# Shaping a nanobody around Arg93 of an OmpA family protein

Arg93 carries a positive charge on an otherwise largely greasy helix face, alongside Leu90, Ala94 and Ile97. This is our site on the target, an OmpA family protein from the PVC group of bacteria.

Target sequence: MGESLIIEELDGDHALMERFEDGVRVTDVSFDPVGFRYDSYQIDGAEVGKLNRVADYLRGEGGVNLVVEGHCDERGSREYNMSLGEHRALAVRAYLIGLGVDSARIQTRSYGEEKPIDMGHNDAAWTRNRRGEFALYR

Starting nanobody: EVQLVESGGGLVQPGGSLRLSCTASGMSSSVKAMGWYRQAPGNQRELAATILSDTVIVYADSVKGRFTISRDKNTVYLQMNSLKPEDTAVYYCHLYTFDDNGNSFDYWGQGTQVTVSS

Computed backbone of the complex, before any changes:
Amino acid sequence: MGESLIIEELDGDHALMERFEDGVRVTDVSFDPVGFRYDSYQIDGAEVGKLNRVADYLRGEGGVNLVVEGHCDERGSREYNMSLGEHRALAVRAYLIGLGVDSARIQTRSYGEEKPIDMGHNDAAWTRNRRGEFALYR
Amino acid sequence: EVQLVESGGGLVQPGGSLRLSCTASGMSSSVKAMGWYRQAPGNQRELAATILSDTVIVYADSVKGRFTISRDKNTVYLQMNSLKPEDTAVYYCHLYTFDDNGNSFDYWGQGTQVTVSS
Repeated sequence: MGESLIIEELDGDHALMERFEDGVRVTDVSFDPVGFRYDSYQIDGAEVGKLNRVADYLRGEGGVNLVVEGHCDERGSREYNMSLGEHRALAVRAYLIGLGVDSARIQTRSYGEEKPIDMGHNDAAWTRNRRGEFALYR
Repeated sequence: EVQLVESGGGLVQPGGSLRLSCTASGMSSSVKAMGWYRQAPGNQRELAATILSDTVIVYADSVKGRFTISRDKNTVYLQMNSLKPEDTAVYYCHLYTFDDNGNSFDYWGQGTQVTVSS
């Protein structure tokens, strides 16, 4: 590894976005995770209400940014699940932009199967783990 | 410098078709999403269709079955069939990229007008 690379400002009609996680985590508000069916990144109509609430909040709170965190249950390879988690987070991001949230305020991360919220090895646990979470920063 | 060049908009009758294209050039980061959003007068911008990576396609419910998105290298296409007056909007090409350091970049085209006469 050589010297640190000096990052030049980019020109034109694009935005260079720093990592939102370097800011201060907002903990006084939270949103229910978006659930996903097995091996799917599709957002079911029943989940769209959750996205509306997140979008409404962000439009009302101009100083808050969002990281969408994609998660999977344990089935499949770690590499496959990293990709699936990313697709889930990107799908959620696409919907939020379409609901009027400025794209510059939404970043995505994937954790694949590495951060389960239920350690069980059954359908109920797997359902809870297949999710997109919302982390807010200012 | 990244540039997005859009084409294919215009005026059509209800039931007609249009094909939009958008070519991206000057990128140095990997493409994570490339697609189309639209904005009608007085409304907020909304998703129409996007390709995530190479294989994952997301459509808004309002266009599913009528619009088809496809990508060939750095060009994304939106085939719009069975057009309705409510499809009238400015259509924006969108590109989302990541570099190896976790920095992300959004790029937006200038927009192309689609008008479906009632």

The binder's CDR3 loop meets Arg93, its CDR2 loop reaches His87 and Tyr41, and its framework covers Ile97. Numbering runs sequentially along each chain, without an antibody scheme.

Every structure and outcome here is computed, not measured. Each mutant is built from and compared with the reference, the best design so far.

## CDR3 and CDR2 along the helix

We begin with binder phenylalanine 105 to leucine and aspartate 106 to tyrosine. Phe105 rests on target Leu16, while Asp106 touches Ser103 and forms a salt bridge with Arg93. Is this mutant a stronger or weaker binder?

Result: Weaker, by prediction. No reliable binding arrangement emerges. Removing the charge that pairs with Arg93 may hurt, but so may losing the ring at 105.

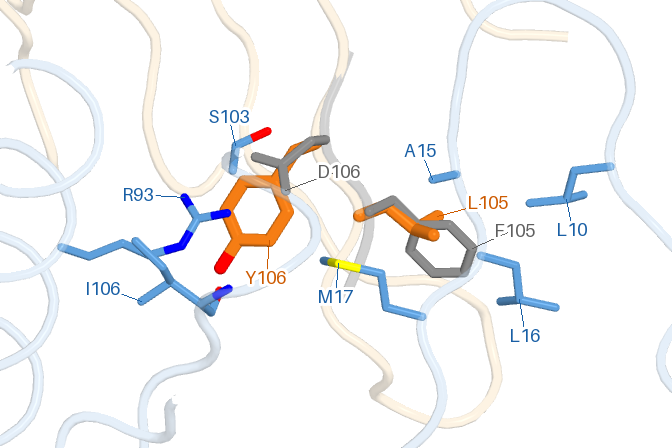
Phenylalanine 105 to leucine and aspartate 106 to tyrosine, overlaid on the reference pose, with old side chains gray, new ones orange and target residues, including Leu16 and Arg93, blue. In every panel, a dashed line is a polar contact in that particular model; the text goes by what most predictions agree on, which may be fewer bonds.

Next come binder valine 56 to isoleucine and isoleucine 57 to arginine. Val56 sits against target Tyr41 and His87; Ile57 grazes Tyr41 and Gln42. Is the pair beneficial?

Result: No, it is predicted to be inconsequential, and the reference stands. Ile56 keeps valine's partners. Arg57 hydrogen bonds to Tyr41 through its backbone, which requires no particular side chain.

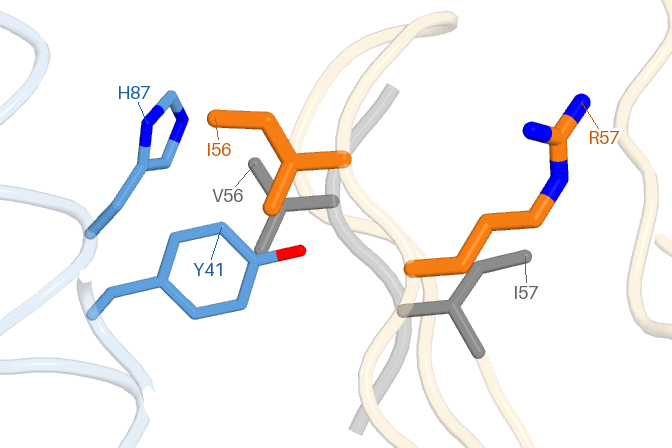
Valine 56 to isoleucine and isoleucine 57 to arginine, with target Tyr41 and His87.

Now take binder tyrosine 96 to tryptophan, asparagine 101 to isoleucine and glycine 102 to proline. Tyr96 leans on target Leu90 and Arg93; the other two only brush Arg19. Is this combination favourable?

Result: No, it is computed to be unfavourable. The nanobody cannot be placed with confidence. Extra bulk at 96 or a proline-stiffened loop could be responsible.

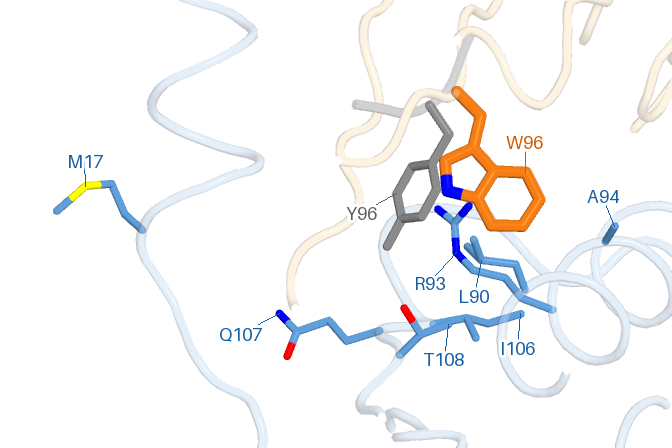
Tyrosine 96 to tryptophan, with target Leu90, Arg93 and Ala94.

What about binder tyrosine 96 to tryptophan alone, replacing the ring against target Leu90 and Arg93: gain, loss or neutral?

Result: A predicted loss, again without a dependable pose. This change is enough to hurt by itself, probably because the double ring is too large for the space beside the helix.

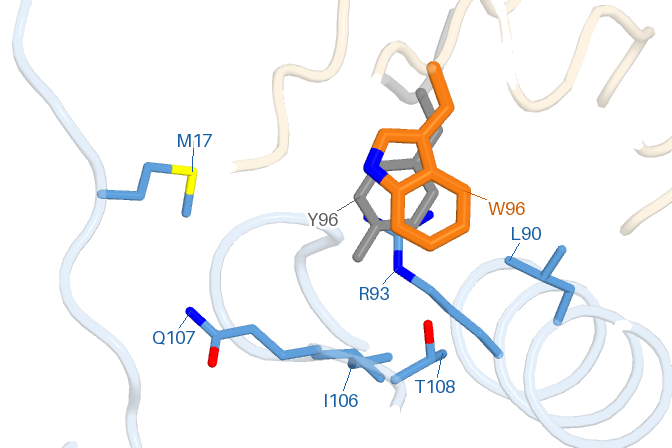
Tyrosine 96 to tryptophan, with target Met17, Leu90 and Arg93.

Binder tyrosine 96 to phenylalanine removes just the hydroxyl from that same ring. Does it favour or disfavour binding?

Result: It is expected to do neither, so Tyr96 stays. The binder shifts, and Phe96 keeps target Arg93 but leaves Leu90. Binder Leu47 and Tyr59 reach target Tyr95, and Ile57 makes a backbone hydrogen bond to Gln42. The hydroxyl appears dispensable.

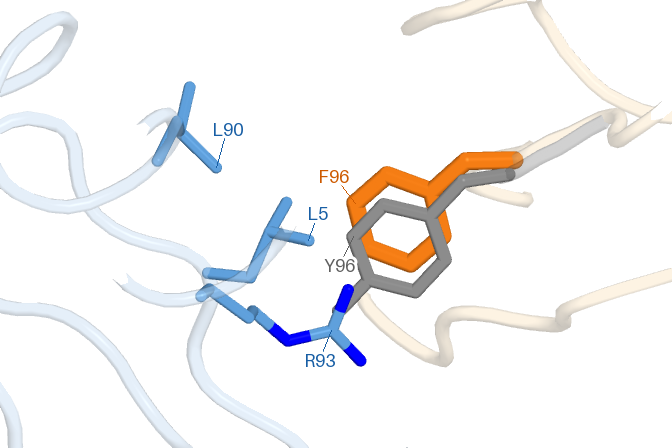
Tyrosine 96 to phenylalanine near target Leu90 and Arg93, with the old binder overlaid on the new pose.

## The Leu90 patch and its edges

Consider binder leucine 52 to isoleucine, isoleucine 57 to glutamine and asparagine 103 to isoleucine. Leu52 contacts target His87 and Leu90, Ile57 skims Tyr41 and Gln42, and Asn103 lies against Leu16. Stronger or weaker?

Result: Stronger, by prediction, and all three changes enter the reference. Ile52 keeps Leu90, Gln57 has no steady partner, and Ile103 settles against Met17 and Arg19. Binder Ser53 now packs against His87, while Leu47 leaves Ala94. Repacking may explain the gain, but no single change can claim it.

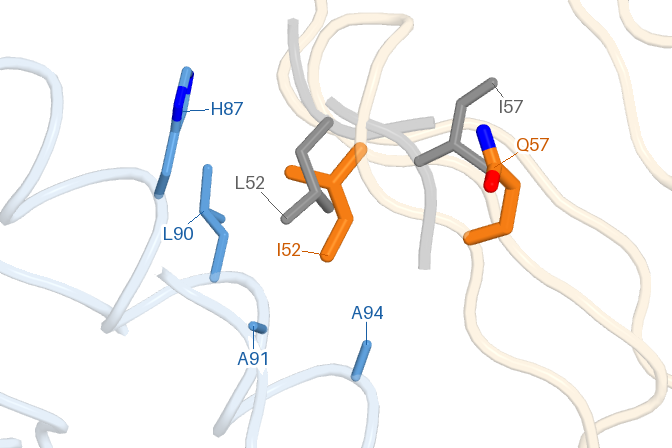
Leucine 52 to isoleucine and isoleucine 57 to glutamine, with target His87, Leu90 and Ala94.

In this reference, binder Ser104 only just reaches target Gln107. Is serine 104 to arginine beneficial?

Result: No, it is predicted to be highly detrimental. No convincing complex forms. A long, positive side chain may be crowded here, or repelled by nearby target Arg93.

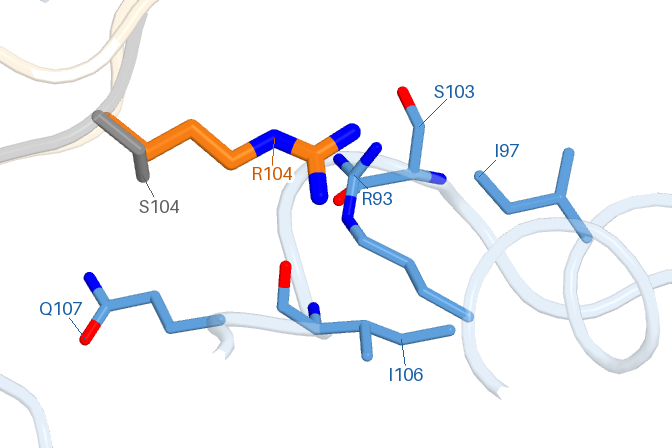
Serine 104 to arginine, overlaid on the reference pose, with target Arg93, Ser103 and Gln107.

Binder Val58 currently rests on target Ala94. Would valine 58 to tryptophan be favourable?

Result: No, it is computed to be very unfavourable, leaving the pose uncertain. Alanine lets a partner come close to the helix, and tryptophan probably cannot fit the gap that valine fills.

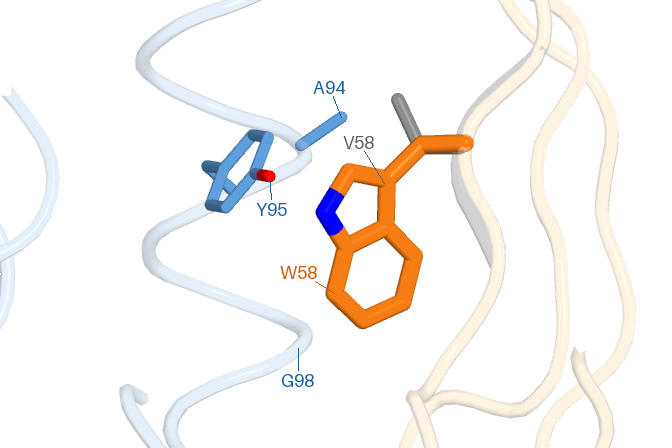
Valine 58 to tryptophan, overlaid on the reference pose, with target Ala94, Tyr95 and Gly98.

Another mutant combines binder tyrosine 96 to tryptophan, asparagine 101 to glutamate and serine 104 to glutamine. Tyr96 contacts target Leu90 and Arg93, Asn101 has no stable contact, and Ser104 grazes Gln107. Gain, loss or neutral?

Result: A large predicted loss, with no trustworthy pose. Tryptophan 96 is a suspect, having hurt alone, though the other changes may add to the damage.

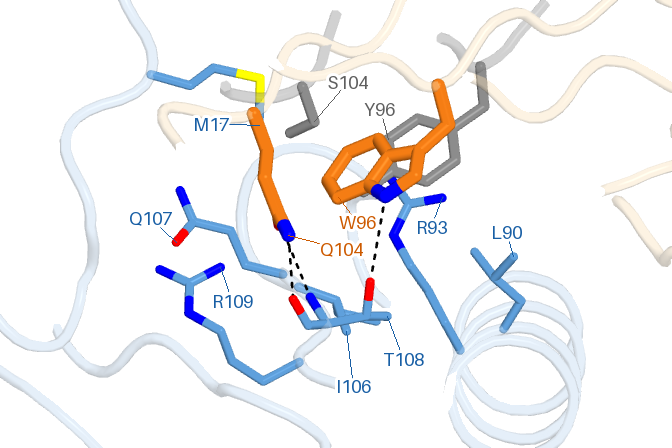
Tyrosine 96 to tryptophan and serine 104 to glutamine, with target Leu90, Arg93 and Gln107.

In CDR1, binder Lys32 lies against target Leu90. Does lysine 32 to methionine favour or disfavour binding?

Result: It is expected to disfavour binding. Met32 still touches Leu90, although the binder shifts, so the contacts offer little explanation. Losing a positive charge near target Glu86 is one possibility.

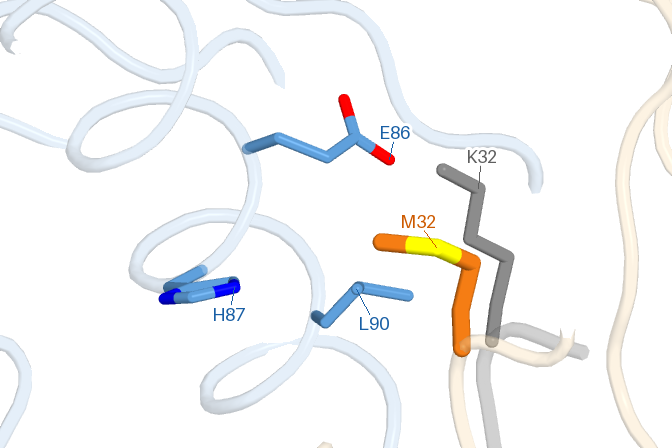
Lysine 32 to methionine, with target Glu86, His87 and Leu90.

## Around His87

Here the changes are binder serine 53 to asparagine and isoleucine 103 back to asparagine. Ser53 packs against and hydrogen bonds to target His87; Ile103 touches Met17 and Arg19. Stronger or weaker?

Result: Stronger in the model, and both changes join the reference. Asn53 keeps a hydrogen bond to His87, and Asn103 retains Met17. As the binder shifts, its Tyr59 backbone bonds to target Tyr95. The longer amide at 53 may suit this position better, though the two changes are not separated.

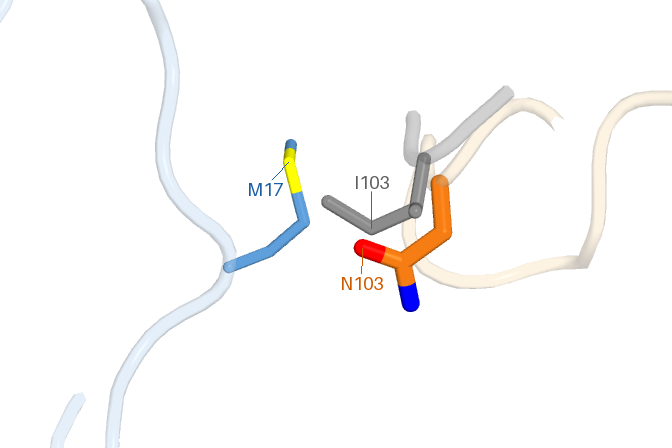
Isoleucine 103 to asparagine near target Met17, with the old binder overlaid on the new pose.

With binder Asn53 bonded to target His87 and Asn103 against Met17, are asparagine 53 to serine and asparagine 103 to proline beneficial?

Result: No, they are predicted to be detrimental. Ser53 touches His87 without the hydrogen bond, and Pro103 meets Glu18. Binder Val58 loses target Ala91, and binder Asp100 approaches target Glu86, bringing two negative charges together. Any of these could contribute.

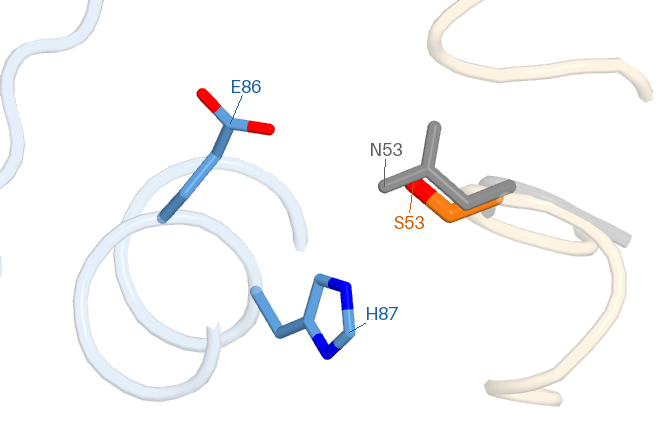
Asparagine 53 to serine, with target Glu86 and His87.

Binder asparagine 53 to alanine changes only the residue bonded to target His87. Is it favourable?

Result: No, it is computed to be unfavourable. Ala53 hardly reaches His87, and a methyl group cannot hydrogen bond. In this pose, the polar link seems to matter.

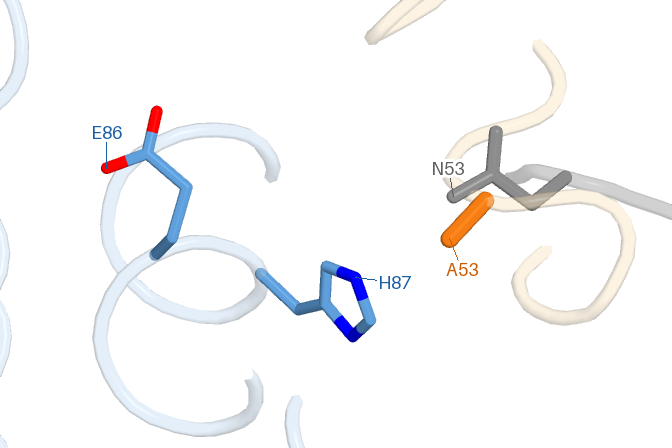
Asparagine 53 to alanine, with target Glu86 and His87.

Now try binder valine 56 to tryptophan and tyrosine 59 to phenylalanine. Val56 nestles against target Tyr41 and His87, and the Tyr59 backbone bonds to Tyr95. Gain, loss or neutral?

Result: A large predicted loss, with no credible docking arrangement. Phenylalanine could still make a backbone bond, so crowding at 56 seems the likelier cause, although neither change is tested alone.

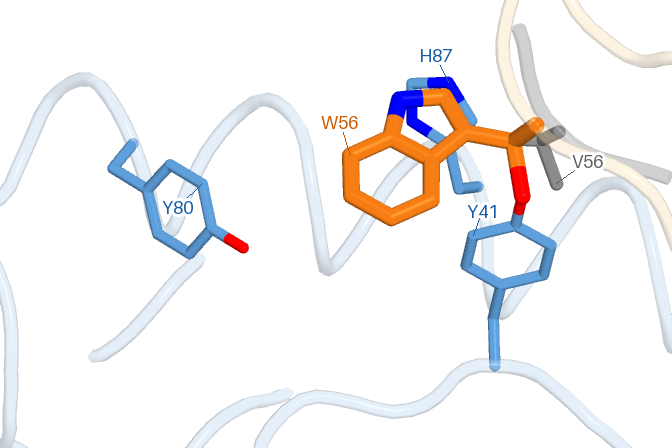
Valine 56 to tryptophan, with target Tyr41, Tyr80 and His87.

## Facing Arg93

Binder tyrosine 96 to asparagine puts a small amide where the ring contacts target Leu90 and Arg93. Does it favour or disfavour binding?

Result: It is predicted to favour binding greatly, and Asn96 enters the reference. It hydrogen bonds to Arg93 and Ser103, and the binder repositions. Binder Arg45 bonds to the backbone of target Gly98, while the backbones of Gln57 and Tyr59 bond to target Tyr41 and Gln42. The Asn53 bond to His87 and the Asp106 salt bridge both disappear. A small polar residue probably suits Arg93 better than a ring, allowing a fit that outweighs those losses.

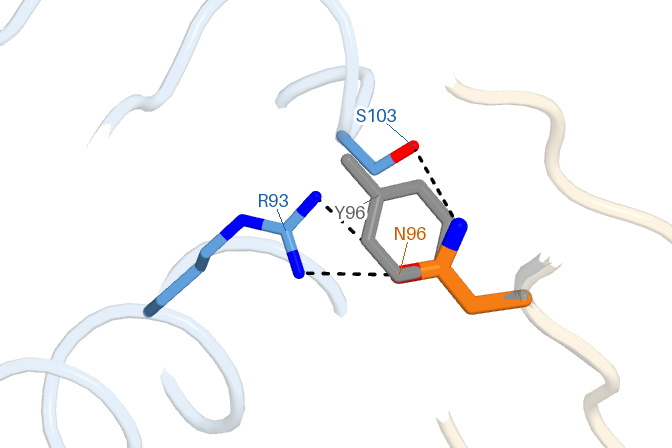
Tyrosine 96 to asparagine near target Arg93 and Ser103, with the old binder overlaid on the new pose.

Take binder valine 56 to threonine together with asparagine 96 to proline. Val56 contacts target Tyr41 and His87; Asn96 bonds to Arg93 and Ser103. Stronger or weaker?

Result: Much weaker, by prediction. Thr56 scarcely meets Tyr41, and Pro96 rests on Leu90 without asparagine's hydrogen bonds. The binder moves, losing Arg45's bonds to target Ile97 and Gly98 and Gln57's bond to Tyr41. A salt bridge from binder Lys32 to target Glu86 and new packing by Ile52 and Phe98 apparently cannot compensate. Either change could be responsible.

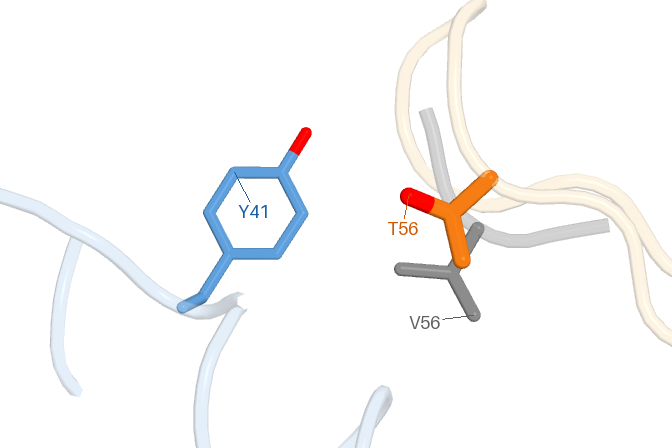
Valine 56 to threonine near target Tyr41, with the old binder overlaid on the new pose.

## What this target wants

The best design carries leucine 52 to isoleucine, serine 53 to asparagine, isoleucine 57 to glutamine and tyrosine 96 to asparagine. Its interface is confidently modelled, and it is predicted to bind far better than the starting nanobody.

Final sequence: EVQLVESGGGLVQPGGSLRLSCTASGMSSSVKAMGWYRQAPGNQRELAATIINDTVQVYADSVKGRFTISRDKNTVYLQMNSLKPEDTAVYYCHLNTFDDNGNSFDYWGQGTQVTVSS

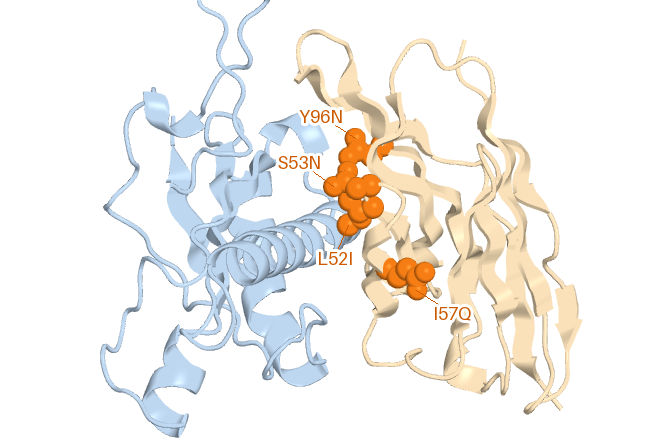
The whole final complex, with the target pale blue, the binder pale orange and side chains that differ from the start as orange spheres.

Above all, the predictions favour small polar partners for target Arg93 and Ser103. Binder Asn96 and Ser104 hydrogen bond to both, and Asp106 adds bonds to Ser103.

They also favour compact hydrophobic side chains in CDR2: Ile52 on target Leu90, Val58 on Ala91, and Val56 against Tyr41 and His87. Binder positions 57 and 59 bond through their backbones, while framework Tyr37, Arg45 and Trp108 hold the helix around target Ile97. Lysine is preferred to methionine at binder position 32, and asparagine to alanine at 53, although both comparisons predate the final pose.

What the predictions discourage most consistently is bulk: tryptophan at binder position 58 or 96, arginine at 104, and probably tryptophan at 56. Proline at 96 is also suspect, on the evidence of a paired change.